# Fitting a minibinder to a bacterial DUF1858 domain

How does a small helical protein grip a surface that is part oil and part salt? The site on this bacterial DUF1858 domain-containing protein sets hydrophobic helical side chains beside a loop bearing acids and cysteines. A 66-residue minibinder has to cover the nonpolar parts while leaving the polar groups with partners.

Target sequence: MRPAPCRRGRSCYPMAEKKISGDMVINEVIRQYPWTLPIFHRYEVDSCCGGANTIAFAASMQGLDLDLILAELESAAAGEE

Starting binder: PVEELLKKFDKDAIENLRLFAKHSGSIEEAREIAYANAIHFLRKQGEPESLAEDLADLIIEEILAQ

Predicted complex (target, then binder):
Amino acid sequence: MRPAPCRRGRSCYPMAEKKISGDMVINEVIRQYPWTLPIFHRYEVDSCCGGANTIAFAASMQGLDLDLILAELESAAAGEE
Amino acid sequence: PVEELLKKFDKDAIENLRLFAKHSGSIEEAREIAYANAIHFLRKQGEPESLAEDLADLIIEEILAQ
Repeated sequence: MRPAPCRRGRSCYPMAEKKISGDMVINEVIRQYPWTLPIFHRYEVDSCCGGANTIAFAASMQGLDLDLILAELESAAAGEE
Repeated sequence: PVEELLKKFDKDAIENLRLFAKHSGSIEEAREIAYANAIHFLRKQGEPESLAEDLADLIIEEILAQ
């Protein structure tokens, strides 16, 4: 099957599934992508004290930009090493 | 004693730190994160933050004892 067609004004990369979404639990994300831990630490969204929450919920509680956090997490999850 | 606090400490957080240290190869970075986690935990428990270093050391020992 060919890669998905480009959408107007968007990247021509295939519409790959997102690795991390805001409805995922923080602890679950860290277990799948351990290198995301420093990102959560930077935003003070620790697994010790709120890791059972979803990323979206934690971001909302701290008044953080969910899209910004997800972008950083996606970059780290891609194995930036 | 900090050992009892370690038992109350979120085991998921310890596991996450262990995975991170294994992936990154940097136990020093893991310890820094463990220290920050310990501070937040001690604040929630109402314990002195002076215990954070001892608690972080125990967390790192737990990770290394695998």

The target's helices present N27, I30, R31, P34, W35, L37, P38 and H41, and its loop presents E44 and D46 through C49. The binder meets them mainly with helices 2 and 3.

Every structure here, and every gain, loss or tie, is a computational estimate rather than a measurement. Replacements are always in the binder, and each variant is compared with the best design so far, called the template.

## 1. L19I + A36G + H40R

Should we worry that L19I + A36G + H40R harms predicted binding?

Prediction: No, it should enhance binding.

On helix 3, binder H40 hydrogen-bonds to target D46 and touches C49. The longer, positive R40 forms a salt bridge with D46 and a hydrogen bond to the target's E44 backbone. Binder I19 keeps leucine's contacts, and G36, like alanine, only grazes target H41. Arginine beside an acidic loop is a plausible source of the gain, though it is not tested alone. This variant becomes the template.

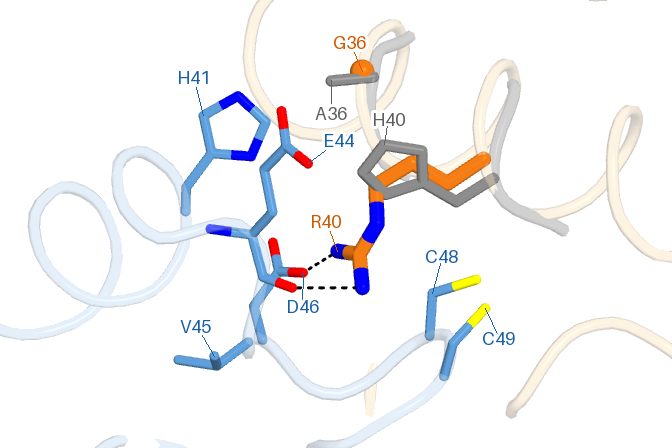
H40R and A36G near target H41, E44 and D46, with old side chains in gray, new ones in orange and target residues in blue. Only one of the repeated predictions is pictured each time, with dashes for its possible hydrogen bonds; the text goes by what most predictions agree on, which may be fewer bonds.

## 2. I19L

Could I19L boost predicted affinity?

Prediction: No, binding likely stays level.

Either isomer at this helix 2 position rests against target R31 and P34, suggesting that branching matters little here. Elsewhere, binder F9 gains contact with target C48, while binder K44 loses target C49. The template keeps I19.

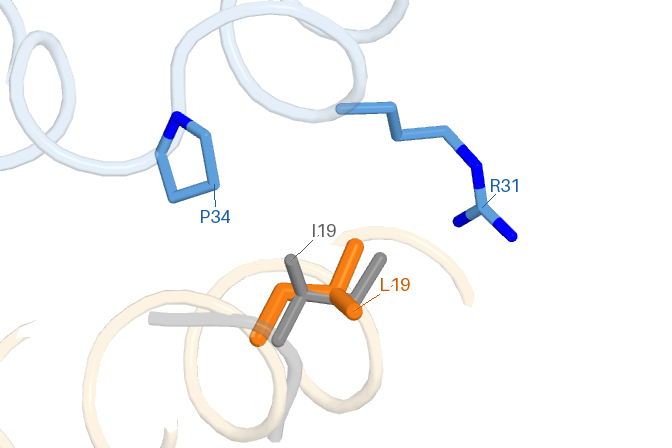
I19L beside target R31 and P34.

## 3. F20P

Does F20P weaken the modelled interaction?

Prediction: Yes, severely.

Binder F20 spreads its ring across target P34, W35, L37 and P38. Proline removes that broad nonpolar surface and also lacks the backbone NH that helix 2 needs for regular hydrogen bonding. Either loss could explain why no reliable binding arrangement emerges. F20 stays.

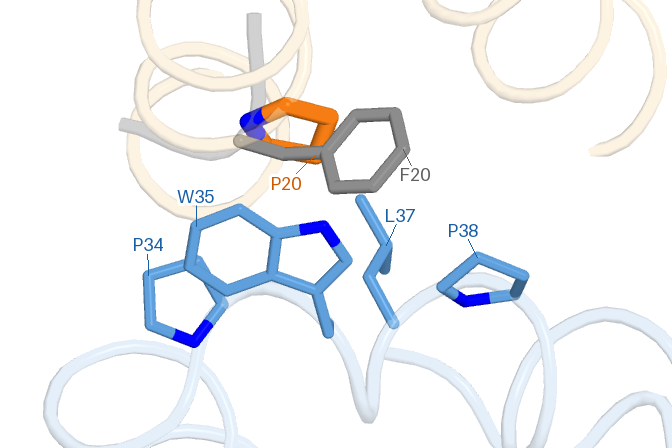
F20P laid onto the template's pose, by target P34, W35, L37 and P38.

## 4. A13Q + N16I + I33N

Any predicted benefit from A13Q + N16I + I33N?

Prediction: None. The combination is a major liability.

In the template, binder A13 sits against target S47, binder N16 hydrogen-bonds to target N27, and binder I33 covers target L37, P38 and H41. The variant cannot be placed with confidence. Crowding at 13, a lost hydrogen bond at 16 and a polar amide on a greasy patch at 33 are all possible causes. None is kept.

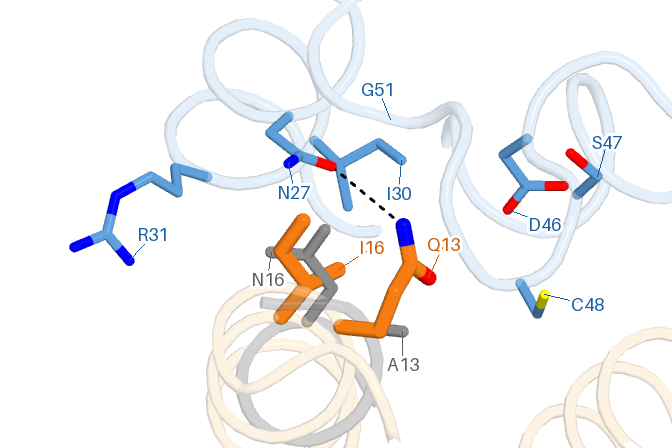
N16I and A13Q near target N27, I30 and S47.

## 5. F20Y + I33M + N37D + R40S

Is it true that F20Y + I33M + N37D + R40S would impair recognition?

Prediction: Not true; recognition is expected to stay steady.

Binder Y20 and M33 cover the same target residues as their predecessors. Binder S40 gives up arginine's salt bridge, and binder L17 loses target L37. Meanwhile, binder position 37 trades contact with target C48 for a hydrogen bond to H41. Gains and losses may cancel, so the tie does not show that each replacement is harmless. The template stands.

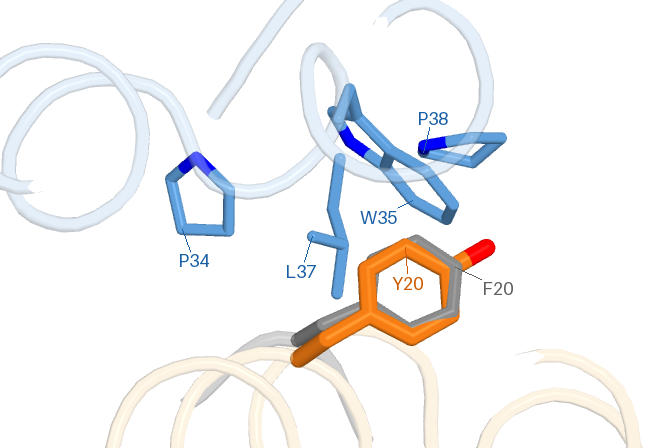
F20Y against target P34, W35, L37 and P38.

## 6. D10S + I19L + H23A + N37Q

How does D10S + I19L + H23A + N37Q affect predicted affinity?

Prediction: Affinity increases.

On helix 3, glutamine's extra methylene lets binder Q37 hydrogen-bond to target D46 while still touching C48. Binder A23 retains target P34 but gives up W35, and S10 removes a charge at the fringe of the target loop. Binder F9 and A13 also gain target C48, and binder N16 gains a hydrogen bond to target S47. A closer fit to the loop may explain the improvement, although only I19L has been tried alone, with a neutral result. All four enter the template.

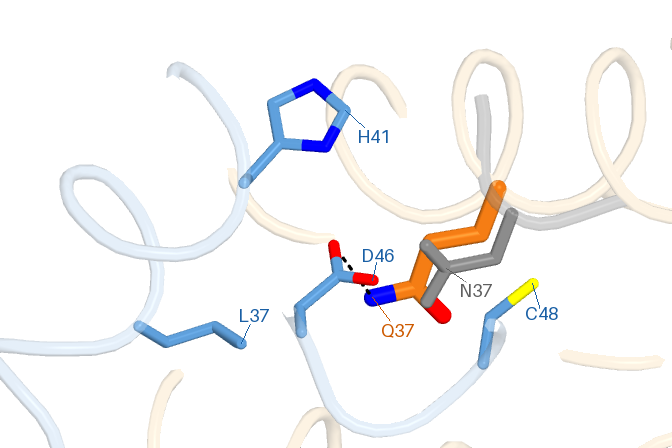
N37Q near target H41, D46 and C48.

## 7. L17R + S24A + Q37E + R40H

Is there reason to fear for predicted binding with L17R + S24A + Q37E + R40H?

Prediction: Yes, binding should worsen sharply.

No dependable complex is modelled. L17R puts a charge where leucine meets target L37, and S24A removes a hydroxyl beside target W35. Q37E and R40H together add an acid and withdraw a positive charge near target D46. Repulsion and poor charge burial are both plausible, but cannot be separated. The template is retained.

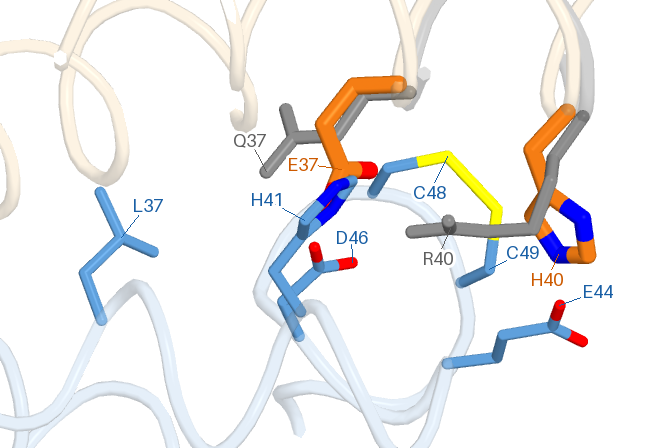
Q37E and R40H laid onto the template's pose, near target E44, D46 and C48.

## 8. P1S + E29S

Might P1S + E29S strengthen the modelled complex?

Prediction: Yes, it likely boosts binding.

Neither the binder's N-terminal residue nor position 29 on helix 3 holds a steady target contact, before or after. Removing an acid might help against a target that is negative overall, but the contacts offer no explanation. Both serines join the template.

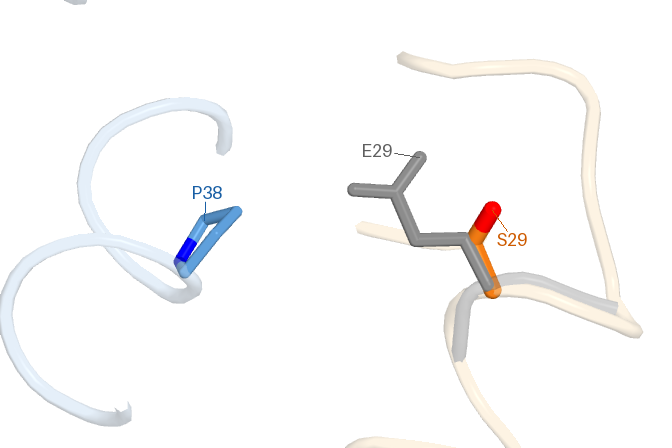
E29S with target P38 nearby.

## 9. Y35R

Does Y35R loosen the predicted interaction?

Prediction: No, the interaction tightens.

Binder position 35 lies on helix 3, away from the target with either side chain. Arginine may add long-range attraction or suit the binder's own helix, though both ideas are conjecture. R35 is carried forward.

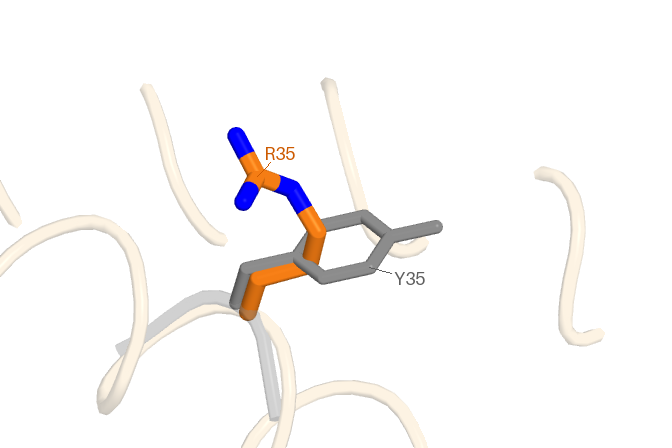
Y35R, with no target residue close enough to draw.

## 10. V2M + K44R

Is any binding benefit expected from V2M + K44R?

Prediction: None. The pair is a liability.

Binder R44 reaches target C49, which lysine does not steadily touch in this template. Position 2, on helix 1, stays clear of the target. An added contact is evidently no guarantee of improvement, and the template is unchanged.

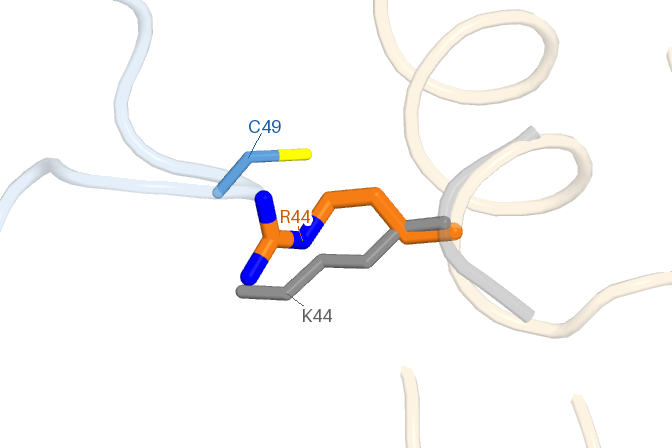
K44R beside target C49.

## 11. V2M

True or false: V2M alone would impair recognition?

Prediction: True, modelled recognition is impaired.

Neither valine nor methionine contacts the target, so any cause is probably indirect, perhaps in how helix 1 fits the rest of the binder. This replacement could account for the previous loss. V2 stays.

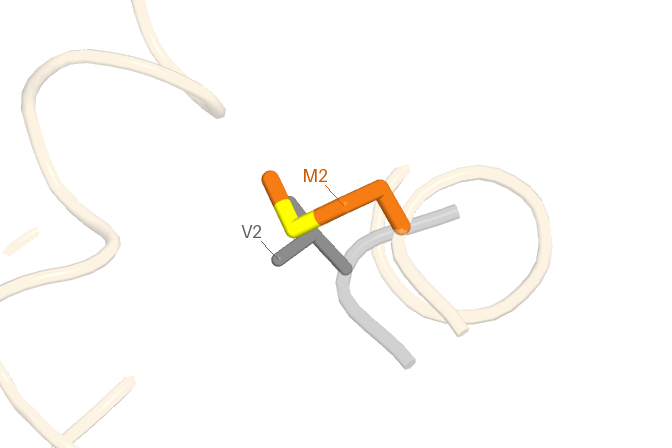
V2M, with no target residue within drawing range.

## 12. K44R

What does K44R alone do to predicted affinity?

Prediction: It has no discernible effect.

Binder R44 again touches target C49 and preserves lysine's charge. That peripheral contact seems to be worth little, which points to V2M as the costly half of variant 10. The template keeps K44.

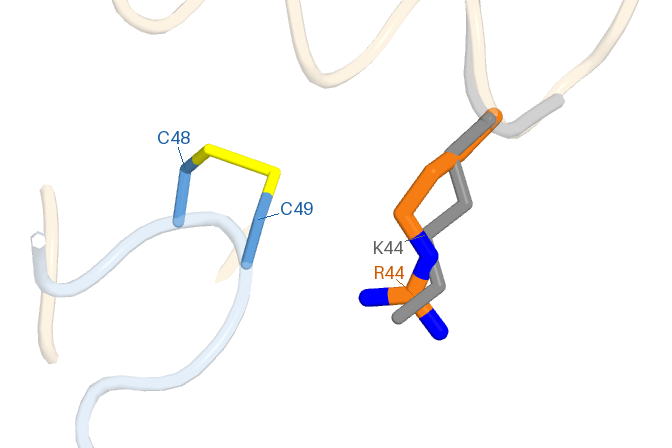
K44R near target C48 and C49.

## 13. V2M + S29E + K44R

Should V2M + S29E + K44R raise concern about binding?

Prediction: Yes, binding is predicted to worsen.

The restored binder E29 brushes target P38, and binder R44 meets target C49. Binder S10 picks up target C48, while binder R40 lies closer against target D46 but loses a hydrogen bond to H41. Since V2M is unfavorable by itself, the loss cannot be pinned on S29E. Nothing is adopted.

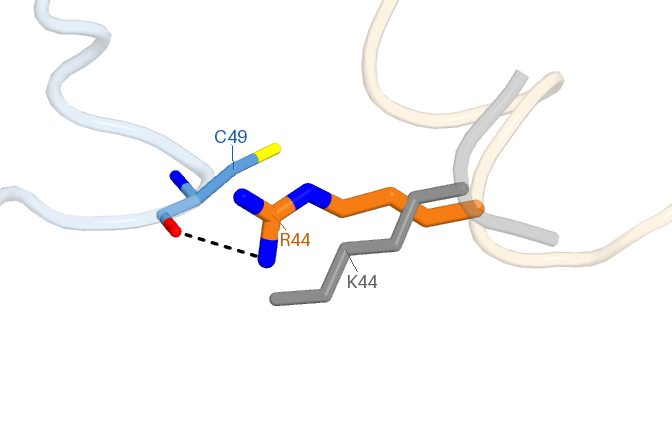
K44R and target C49 in this variant.

## 14. I33L

Could I33L raise predicted affinity?

Prediction: No, it likely reduces binding substantially.

Binder L33 touches target L37, P38 and H41, just as isoleucine does, so the contacts alone do not explain the drop. Shape may be the issue: leucine branches farther from the backbone and could fit awkwardly, whereas the flexible methionine of variant 5 might adapt. The template keeps I33.

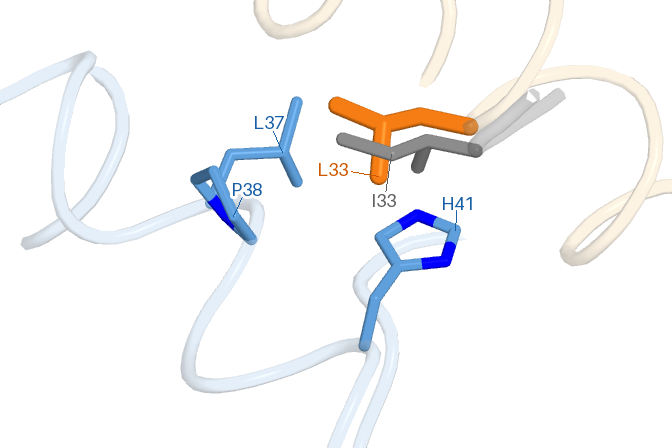
I33L against target L37, P38 and H41.

## 15. E15D + F20I + I33T

Does E15D + F20I + I33T weaken computed binding?

Prediction: Yes, drastically.

The variant has no convincing placement on the target. Binder E15 only skims target R31 in the template, but F20 and I33 both cover target L37 and P38. Shrinking both, and making one more polar, probably leaves that patch poorly covered, though no single replacement can be blamed. The template stands.

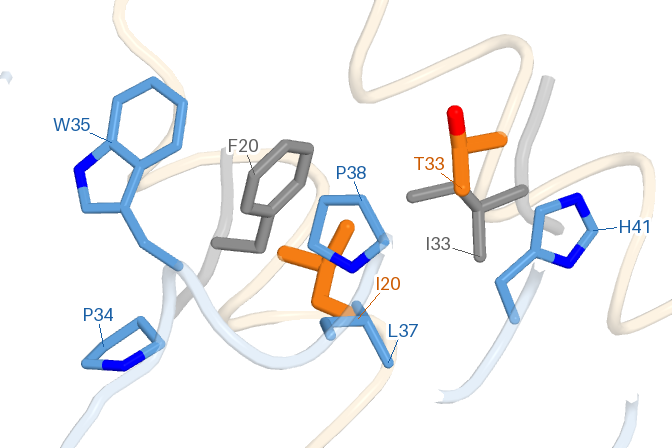
F20I and I33T laid onto the template's pose, by target W35, L37, P38 and H41.

## 16. F20Y

Any predicted gain from F20Y on its own?

Prediction: None. It is a liability.

Binder Y20 still covers target W35, L37 and P38, but binder A13 loses target C48, and binder N16 loses its hydrogen bond to target S47. The added hydroxyl may nudge helix 2 away from the loop. Variant 5 tolerates tyrosine with a different template and other replacements, so the cost may depend on context. F20 remains.

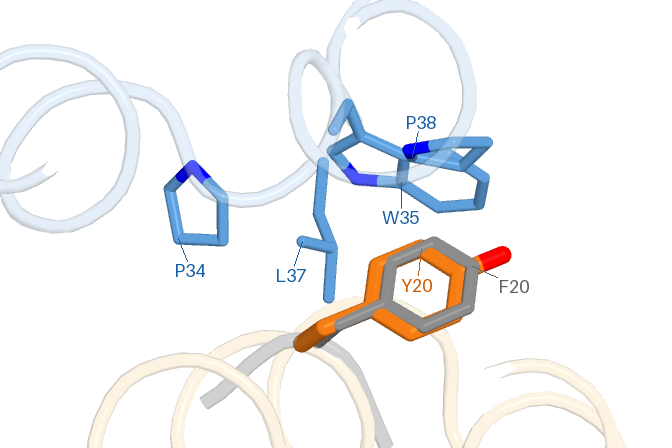
F20Y by target P34, W35, L37 and P38.

## 17. E3K + A13V + F20Y + Q37K

Would E3K + A13V + F20Y + Q37K impair recognition?

Prediction: Yes, recognition is expected to suffer.

The binder adopts a different pose. Its Y20 now hydrogen-bonds to target D46 and the L37 backbone, and its K37 forms a salt bridge with D46. Binder V13 loses alanine's contacts with target S47 and C48, only grazing C49 and G50, while binder K3 stays off the interface. The new polar bonds apparently do not repay the loss of the original fit. None of these replacements is kept.

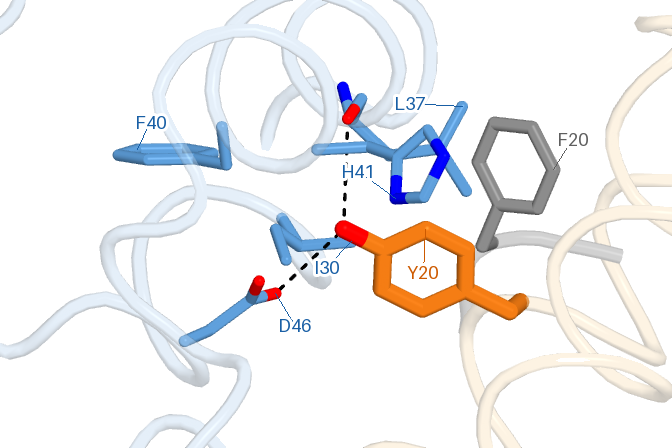
F20Y near target I30, L37, H41 and D46, with the old binder laid onto the new pose.

## 18. E3R

What effect does E3R have on predicted affinity?

Prediction: Affinity increases.

Binder position 3, on helix 1, makes no steady target contact with either residue. As with Y35R, the binder becomes more positive, which might favor a net-negative target, but no direct interaction accounts for the gain. R3 enters the template.

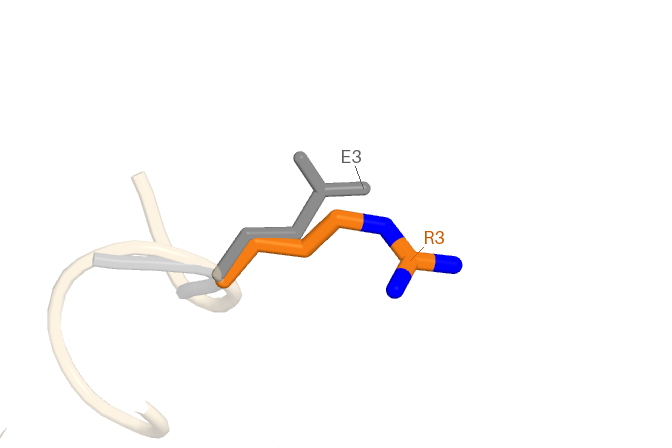
E3R, with no target residue near enough to show.

## What this target wants

Variant 18 is the best design, with a confidently modelled interface and far better predicted binding than the start. It carries P1S + E3R + D10S + H23A + E29S + Y35R + A36G + N37Q + H40R.

Final binder: SVRELLKKFSKDAIENLRLFAKASGSIESAREIARGQAIRFLRKQGEPESLAEDLADLIIEEILAQ

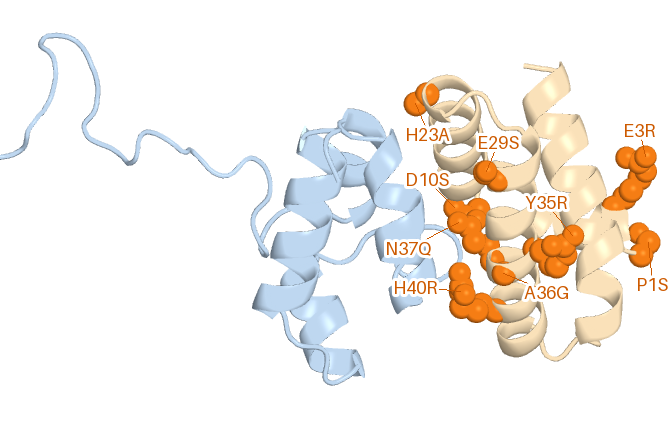
The final complex, with the target in pale blue, the binder in pale orange and side chains that differ from the start as orange spheres.

The predictions favor a closely fitted hydrophobic center: binder F20 over target W35, L37 and P38, and binder I33 over target L37, P38 and H41. Binder L17 adds to the cover, and position 19 accepts leucine or isoleucine.

Around that center, the best design places binder Q37 and R40 against target D46, the small binder A13 against target S47 and C48, and binder F9 against target C48. Binder N16 hydrogen-bonds to target N27 and S47, and binder D12 pairs with target R31. Support for these choices comes from modelled contacts and grouped replacements, so it is less direct.

Away from the interface, the predictions favor arginine at binder positions 3 and 35. They argue against methionine at 2, proline or tyrosine at 20, and leucine at 33. Combinations that shrink the hydrophobic center or make it markedly more polar also fare badly.